The target is a bacterial oxidoreductase.

Target sequence: MPVSDFPEGVALVVGGSGGIGSAIARGFAVEGVTVAITYRHNEDTARSVVDEIEAAGGRCSAHRVELGDLESVSRCLDELSRTHGQIHTIAYAAGTHIDQPYISQLTPEQWRDTMDWDVNGFFHVIHAALPHLRQSRGSIVFISSAGLKRFPPGDVLSVAPKGAIEALMRGIAREEGRFGIRANSVAVGVVDAGMFPKLVERGELTQAWLDAAMRNTPLRRFGKPEEIADAVVFLASARARYVTGQTLFVDGGYTL

Starting minibinder: SDDDEEHLYAVMQNFFNDGSDESPDEALKRFIRNLMRLFRDVEPGGAFERDLSQLISQLLQGAIAANPDDPELQQMMQQFQRDEEEQRRQ

Here is the predicted structure of the unmutated complex.
Amino acid sequence: MPVSDFPEGVALVVGGSGGIGSAIARGFAVEGVTVAITYRHNEDTARSVVDEIEAAGGRCSAHRVELGDLESVSRCLDELSRTHGQIHTIAYAAGTHIDQPYISQLTPEQWRDTMDWDVNGFFHVIHAALPHLRQSRGSIVFISSAGLKRFPPGDVLSVAPKGAIEALMRGIAREEGRFGIRANSVAVGVVDAGMFPKLVERGELTQAWLDAAMRNTPLRRFGKPEEIADAVVFLASARARYVTGQTLFVDGGYTL
Amino acid sequence: SDDDEEHLYAVMQNFFNDGSDESPDEALKRFIRNLMRLFRDVEPGGAFERDLSQLISQLLQGAIAANPDDPELQQMMQQFQRDEEEQRRQ
Repeated sequence: MPVSDFPEGVALVVGGSGGIGSAIARGFAVEGVTVAITYRHNEDTARSVVDEIEAAGGRCSAHRVELGDLESVSRCLDELSRTHGQIHTIAYAAGTHIDQPYISQLTPEQWRDTMDWDVNGFFHVIHAALPHLRQSRGSIVFISSAGLKRFPPGDVLSVAPKGAIEALMRGIAREEGRFGIRANSVAVGVVDAGMFPKLVERGELTQAWLDAAMRNTPLRRFGKPEEIADAVVFLASARARYVTGQTLFVDGGYTL
Repeated sequence: SDDDEEHLYAVMQNFFNDGSDESPDEALKRFIRNLMRLFRDVEPGGAFERDLSQLISQLLQGAIAANPDDPELQQMMQQFQRDEEEQRRQ
């Protein structure tokens, strides 16, 4: 590895206690990057991520943040900058805990709540982070969905917020590039964040079921959280220094 | 059909990609609800419908065995039984 892939400071993983988010945190830590993760409610899960990273020789801290509260977000980022000198990376992996009604079955309240939590939460982080990223000449990586390219029925509450955020990411890349900021996305397919082995152990799912369910994915399997983390770490690193405004599909070929 | 398989893909993304902020029991209920929504719209009598019906039944039975006092799971089982009857009428 080049010795200068990441500057001094901290990488912040928003939603870093989740299955994909924790893999991203581990991926940065393996590269020798100091990591901070955020969580909303589940302190025990966030502590477990920190403990795992520290046991492997990495550096990680966990921070409770309410993404709907701009002051909570701003305070967290200011403290991280003060503690670590600068914030050089934002990896955004929060969101996606929603029912999947058809568009004709959506209530206005479901729509409003989803846009408020997902889109406005993301904006609060960006609003607070851009001054820090200008200072570090850093980058943002957003976890998006293969559904933006190949829309499946029932997925509008996932896809529409991510579409709005993808437009914002392209805007950030365009407007902030002269300050050294890069903004890219990783659009994921189906990723096994831990539930598949549990259901297999209970006899409720089988490998044969998985093979049938993934028949339209060329690589014929779920992705692993670490495979998403590999893409995120690459896009955040100096190896991607000419990559901005892009969405990398890490979906096993599903959208082809 | 291709639409049904793509709908199932989104249901799998929703459930399998999401592992942290919600309890495993709540995540499983969300998965089953979304599968039931898909089930109501699939073409009756085909292999996809039968496989989906069997999957939902197995997941519901396992979830109820793990949490027998959860009133939402009982409501979901009753709704699934109604959905199965409606599919047979078609």

All structures and binding outcomes here are predictions from computer models of the target–binder complex, not measurements.

## Trial 1: Gly19→Lys

Gly19→Lys, in the binder's loop after helix 1, ranked about level with the starting design. The glycine had only grazed the target's own Gly19. The lysine reached target His97, while binder Asn17 lost contact with target Val190. The changes may have offset each other, and the starting design remained the current lead.

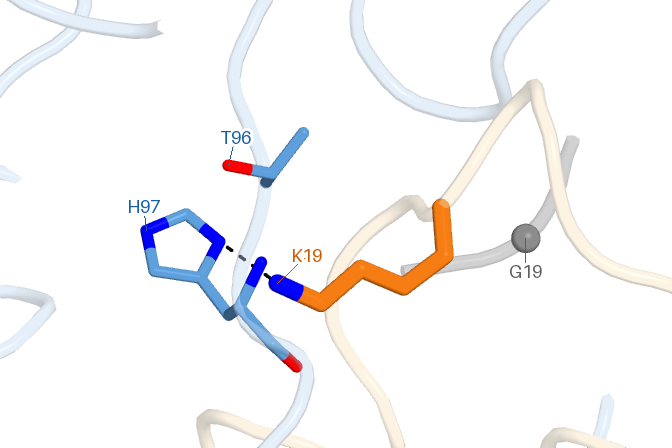
Gly19→Lys near target Thr96 and His97, with the old binder laid onto the new pose, the old side chain gray, the new one orange and target residues blue. In every panel, a dashed line is a polar contact in that particular model; the text follows the consensus of the predictions, so the two can differ.

## Trial 2: Asn14→Phe

Asn14→Phe, in helix 1, was predicted to destabilize the complex severely. The asparagine had hydrogen-bonded to the backbone of target Ile98 and rested against Gln100. The ring touched target His97, Gln100 and Ser158 but could not supply that bond. Extra contact was probably a poor trade for a well-placed polar group.

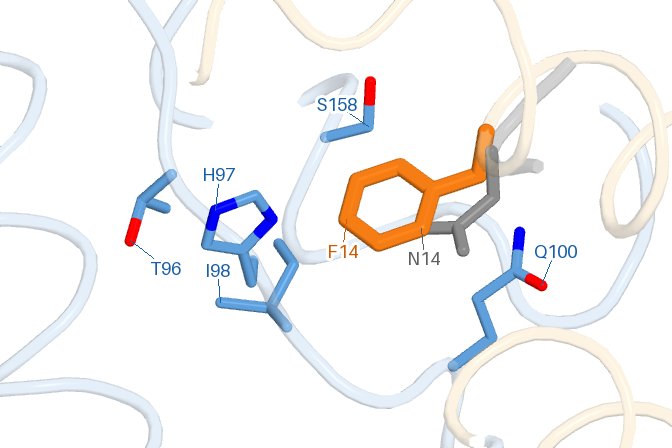
Asn14→Phe with target Thr96, His97, Ile98, Gln100 and Ser158.

## Trial 3: Glu5→Ile

Glu5→Ile, early in helix 1, was predicted to be harmless but no help. A salt bridge with target Arg215 and a hydrogen bond to Asn216 gave way to nonpolar contact with Ala212 and Arg215. Binder Glu6 took over the bond to Asn216, which may have compensated. The swap was not kept.

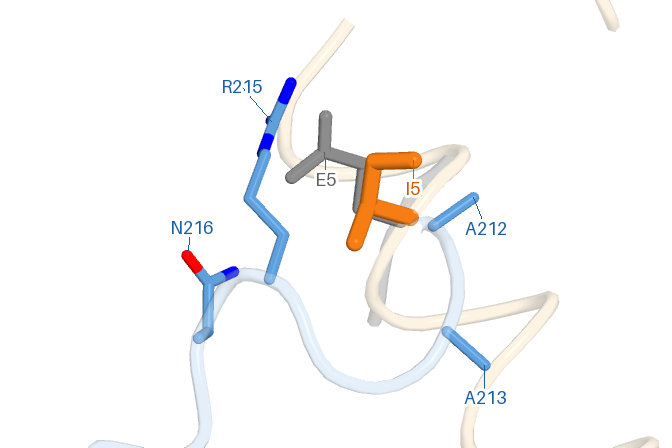
Glu5→Ile with target Ala212, Ala213, Arg215 and Asn216.

## Trial 4: Asn14→Lys

Asn14→Lys ranked worse than the current lead. The lysine lay against target Ile98 and Gln100 without making asparagine's hydrogen bond to the Ile98 backbone. Both replacements here lost that bond, suggesting that the site needs the reach and geometry of a short amide.

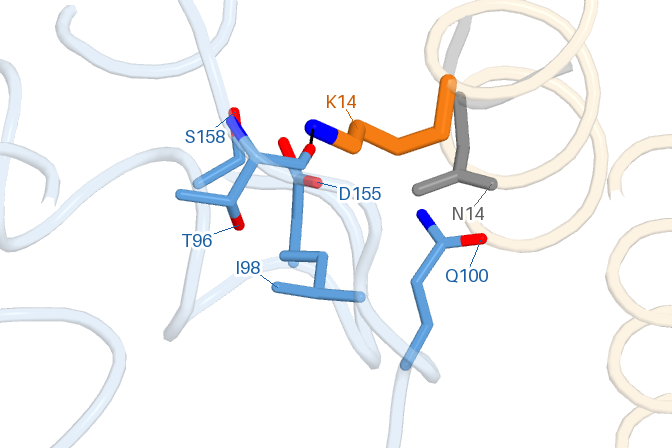
Asn14→Lys with target Thr96, Ile98, Gln100, Asp155 and Ser158.

## Trial 5: Phe16→Ile

Phe16→Ile, at the end of helix 1, brought a large predicted loss. The ring had nestled among target Val190, Met195, Phe196, Leu205, Trp209 and Phe222, with a main-chain hydrogen bond to Ala193. Isoleucine kept Val190 and Phe196 and touched Val191 and Asp192, but lost the rest. Though hydrophobic, it was probably too short to fill the pocket.

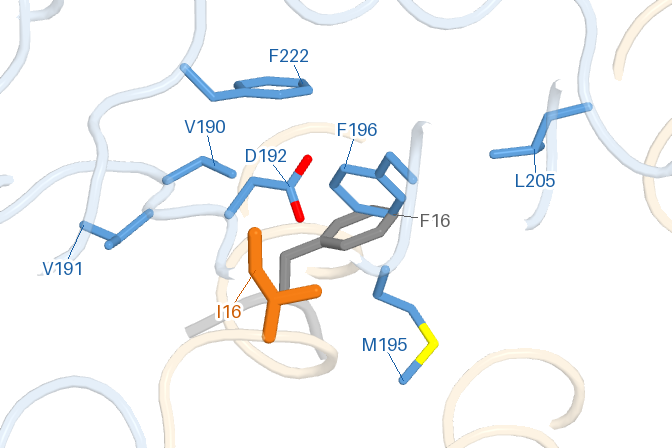
Phe16→Ile with target Val190, Met195, Phe196, Leu205 and Phe222.

## Trial 6: Leu28→Lys

Leu28→Lys, in helix 2, was predicted to stabilize the complex. The leucine had only brushed target Leu199 and Arg202, whereas the lysine formed a salt bridge with Glu204. Binder Phe16 also gained contact with target Leu199. The likely benefit was giving an underused position a charge complementary to its surroundings. This design became the current lead.

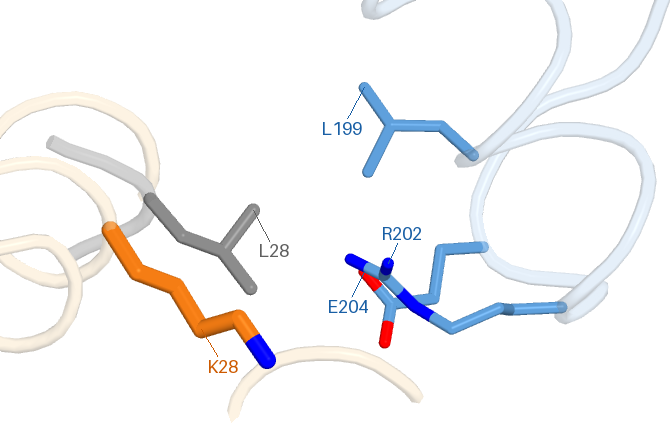
Leu28→Lys with target Leu199, Arg202 and Glu204.

## Trial 7: Glu6→Asp

Glu6→Asp, in helix 1, left the ranking essentially unchanged. The shorter acid preserved the salt bridge with target Arg150 and the hydrogen bond to Tyr254, lost the bond to Asn216 and touched Pro152. Either acid apparently had enough reach, and the current lead kept Glu6.

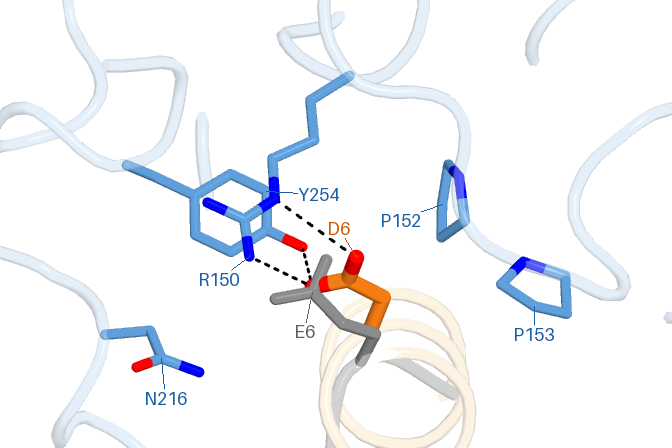
Glu6→Asp with target Arg150, Pro152, Pro153, Asn216 and Tyr254.

## Trial 8: Gly19→Lys

Gly19→Lys, now made alongside Lys28, was expected to enhance affinity. The lysine settled against target Gly95, which the glycine had hardly reached. The backbone of binder Ser20 and binder Arg30 also gained hydrogen bonds to target His97.

Those bonds may have outweighed the new lysine's proximity to the like-charged target Lys162. Since the same swap was neutral in trial 1, its value seemed to depend on the surrounding design and how the loop sat. The current lead now carried both Lys19 and Lys28.

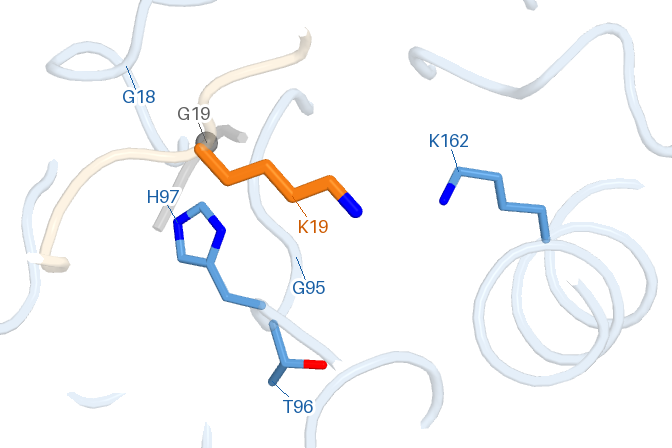
Gly19→Lys with target Gly18, Gly95, Thr96, His97 and Lys162.

## Trial 9: Gln58→Asn

Gln58→Asn, in helix 3, was predicted to be harmful. Both amides merely skimmed target Gly203, so the local contacts did not explain the result. Elsewhere, binder Lys28 came close to the like-charged target Arg202, and binder Glu6 lost hydrogen bonds. Asparagine also favors helices less than glutamine does, which may have contributed.

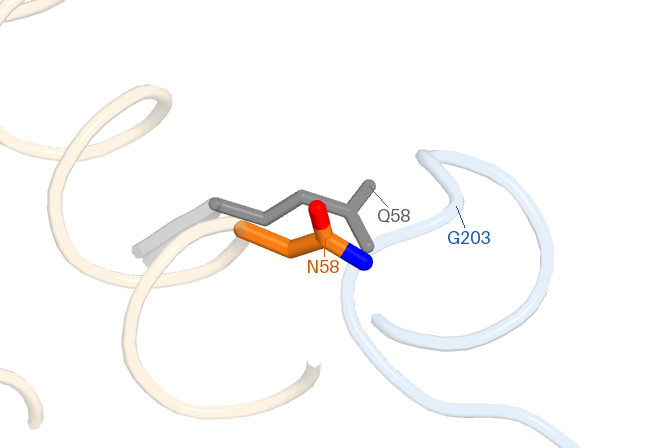
Gln58→Asn with target Gly203.

## Trial 10: Asp41→Gly

Asp41→Gly, in helix 2, produced neither a predicted gain nor a loss. The aspartate's hydrogen bond and close contact with target Tyr102 disappeared, while binder Gln58 gained a bond to the backbone of target Gly203. The Tyr102 bond was apparently dispensable or offset. Asp41 stayed in the current lead.

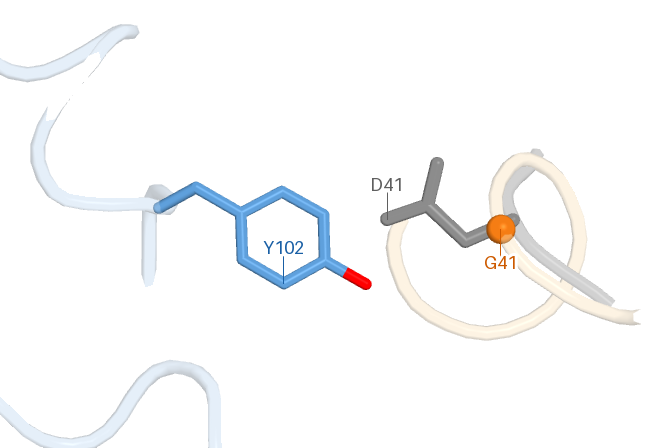
Asp41→Gly with target Tyr102.

## Trial 11: Gln13→Met

Gln13→Met, in helix 1, was expected to reduce affinity. The glutamine had hydrogen-bonded to target Ser145 and the backbones of Val188 and Gly189. Methionine, similar in size, retained the contact with Gly189 and Val190 but none of those bonds. It probably covered polar groups on the target without giving them a partner.

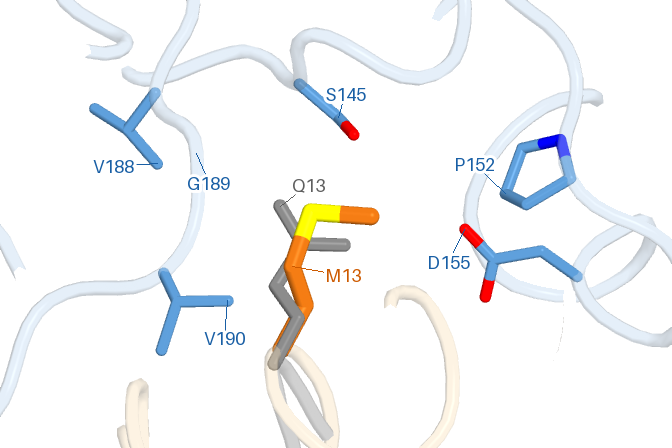
Gln13→Met with target Ser145, Val188, Gly189 and Val190.

## Trial 12: Asp21→Gly

Asp21→Gly, in the loop after helix 1, ranked worse. The aspartate had hydrogen-bonded to the backbones of target His41 and Asn42, while glycine made no lasting contact. A carboxylate is well suited to accepting bonds from backbone NH groups, so the swap likely removed an anchor for the loop.

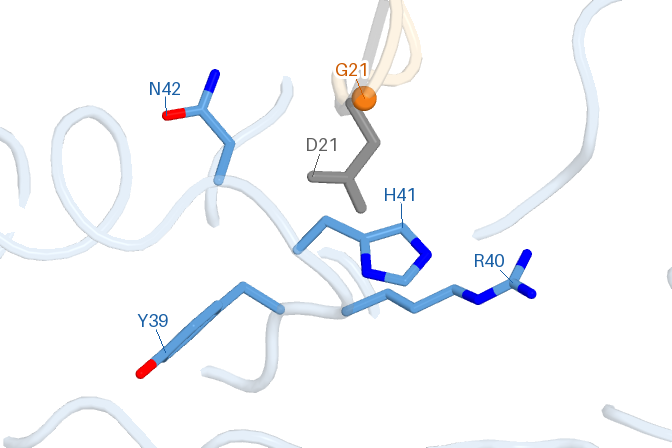
Asp21→Gly with target Tyr39, Arg40, His41 and Asn42.

## Trial 13: Leu55→Val

With Leu55→Val, in helix 3, the result was a predicted loss. Both residues touched target Leu205 and Trp209, so the partners alone did not account for it. The shorter valine may have fitted less snugly, and its branching next to the backbone is less suited to a helix.

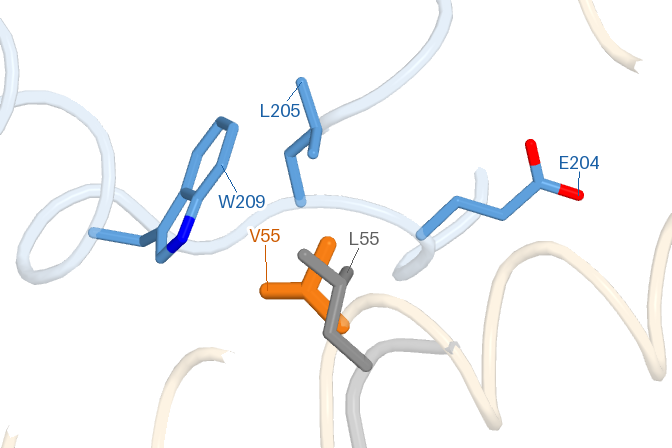
Leu55→Val with target Glu204, Leu205 and Trp209.

## Trial 14: Asn34→Met

Asn34→Met, in helix 2, ranked far below the current lead. The asparagine had hydrogen-bonded to both the backbone and the side chain of target Gln100, which methionine scarcely touched. Binder His7 picked up a bond to that backbone, but this apparently could not replace an amide able to both donate and accept hydrogen bonds.

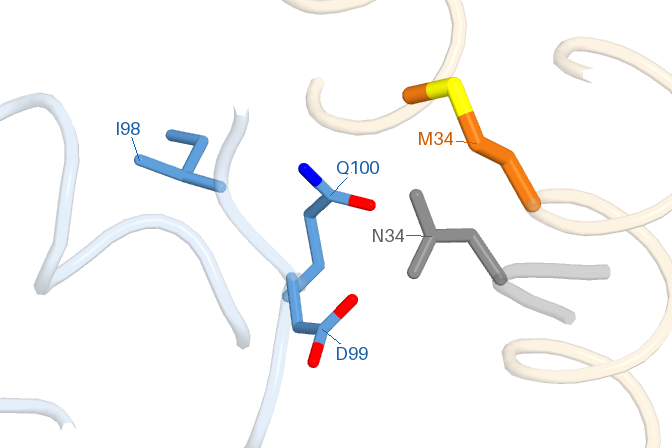
Asn34→Met with target Ile98, Asp99 and Gln100.

## Trial 15: Asp21→Tyr

Asp21→Tyr was predicted to destabilize the complex. The ring found new contacts with target Arg40 and Trp117 but gave up the backbone bonds to His41 and Asn42. With both glycine and tyrosine ranking worse, those bonds were the likeliest source of aspartate's advantage.

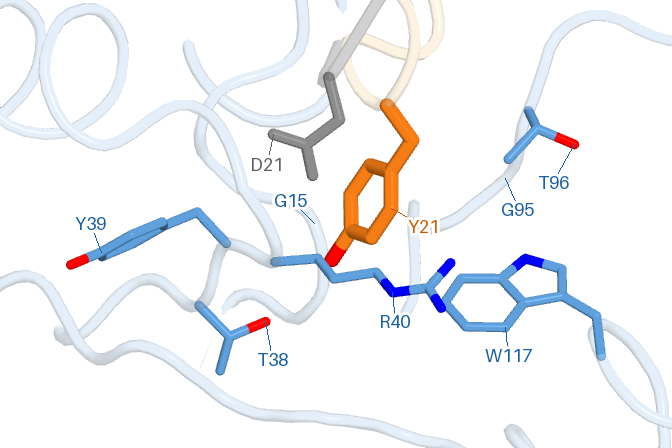
Asp21→Tyr with target Tyr39, Arg40, Gly95, Thr96 and Trp117.

## Trial 16: Leu8→Tyr

Leu8→Tyr, in helix 1, was expected to reduce affinity sharply. Tyrosine kept leucine's contacts with target Trp209, Ala212 and Ala213 and even added a hydrogen bond to the Trp209 backbone, so these contacts offered no explanation. The bulkier ring may have nudged the helix. Binder Glu6 did lose its bonds to target Asn216 and Tyr254, though that also happened with a smaller penalty in trial 9.

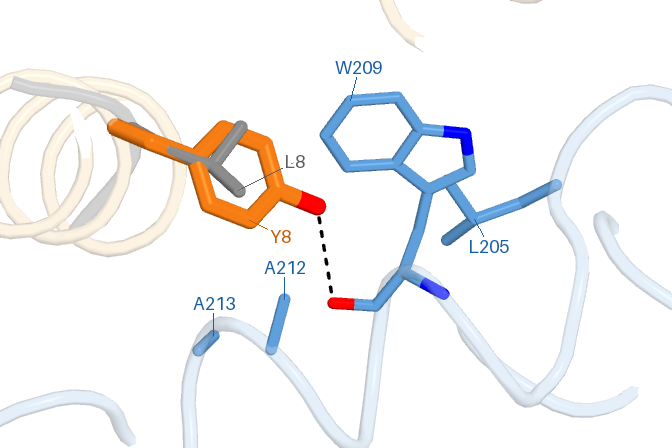
Leu8→Tyr with target Leu205, Trp209, Ala212 and Ala213.

## Trial 17: Phe15→Ala

Phe15→Ala, in helix 1, ranked worse than the current lead. The ring had covered target Met195 and Leu199, whereas alanine held no stable contact. Binder Phe16 also lost touch with target Asp192 and Leu199, while gaining main-chain bonds to Ala193 and Gly194. Uncovering the hydrophobic patch was the probable cost.

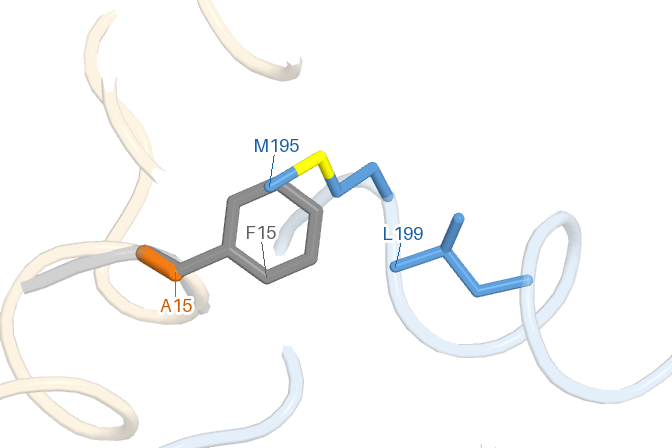
Phe15→Ala with target Met195 and Leu199.

## The best design and what the target wants

The best design came from trial 8 and carried Gly19→Lys + Leu28→Lys. It ranked better than the start, and its interface was predicted with confidence.

Final sequence: SDDDEEHLYAVMQNFFNDKSDESPDEAKKRFIRNLMRLFRDVEPGGAFERDLSQLISQLLQGAIAANPDDPELQQMMQQFQRDEEEQRRQ

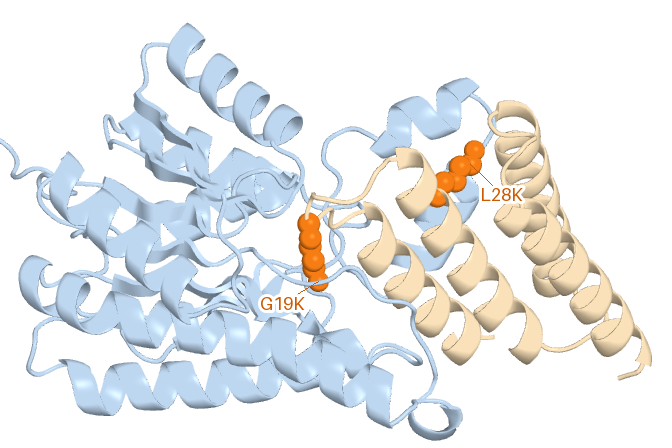
The final complex, with the target pale blue, the binder pale orange and the side chains that differ from the start shown as orange spheres.

The predictions favored hydrophobic side chains of the right size along the target surface from Val190 to Phe222. Binder Phe16 filled the pocket by target Met195, Phe196 and Phe222, and binder Phe15 covered target Met195 and Leu199. Leucines at binder positions 8 and 55 suited the area around target Trp209. Smaller residues at 15, 16 or 55 were predicted losses, as was the larger tyrosine at 8.

They also favored precisely placed polar groups facing the target's backbone: binder Gln13 at target Val188 and Gly189, Asn14 at Ile98, Asn34 at Gln100, and Asp21 at His41 and Asn42. Every swap at these positions ranked worse, even when it added contacts.

The predicted gains came from positions that had made little contact. The models favored lysine at binder position 28, opposite target Glu204, and then lysine at 19 once Lys28 was present. Binder positions 5, 6 and 41 tolerated the swaps tried, although only acids were tested at 6. Position 58 preferred glutamine to asparagine despite its slight contact. Above all, the predictions argue against trading hydrogen bonds to the target's backbone for bulk, or leaving its hydrophobic pocket underfilled.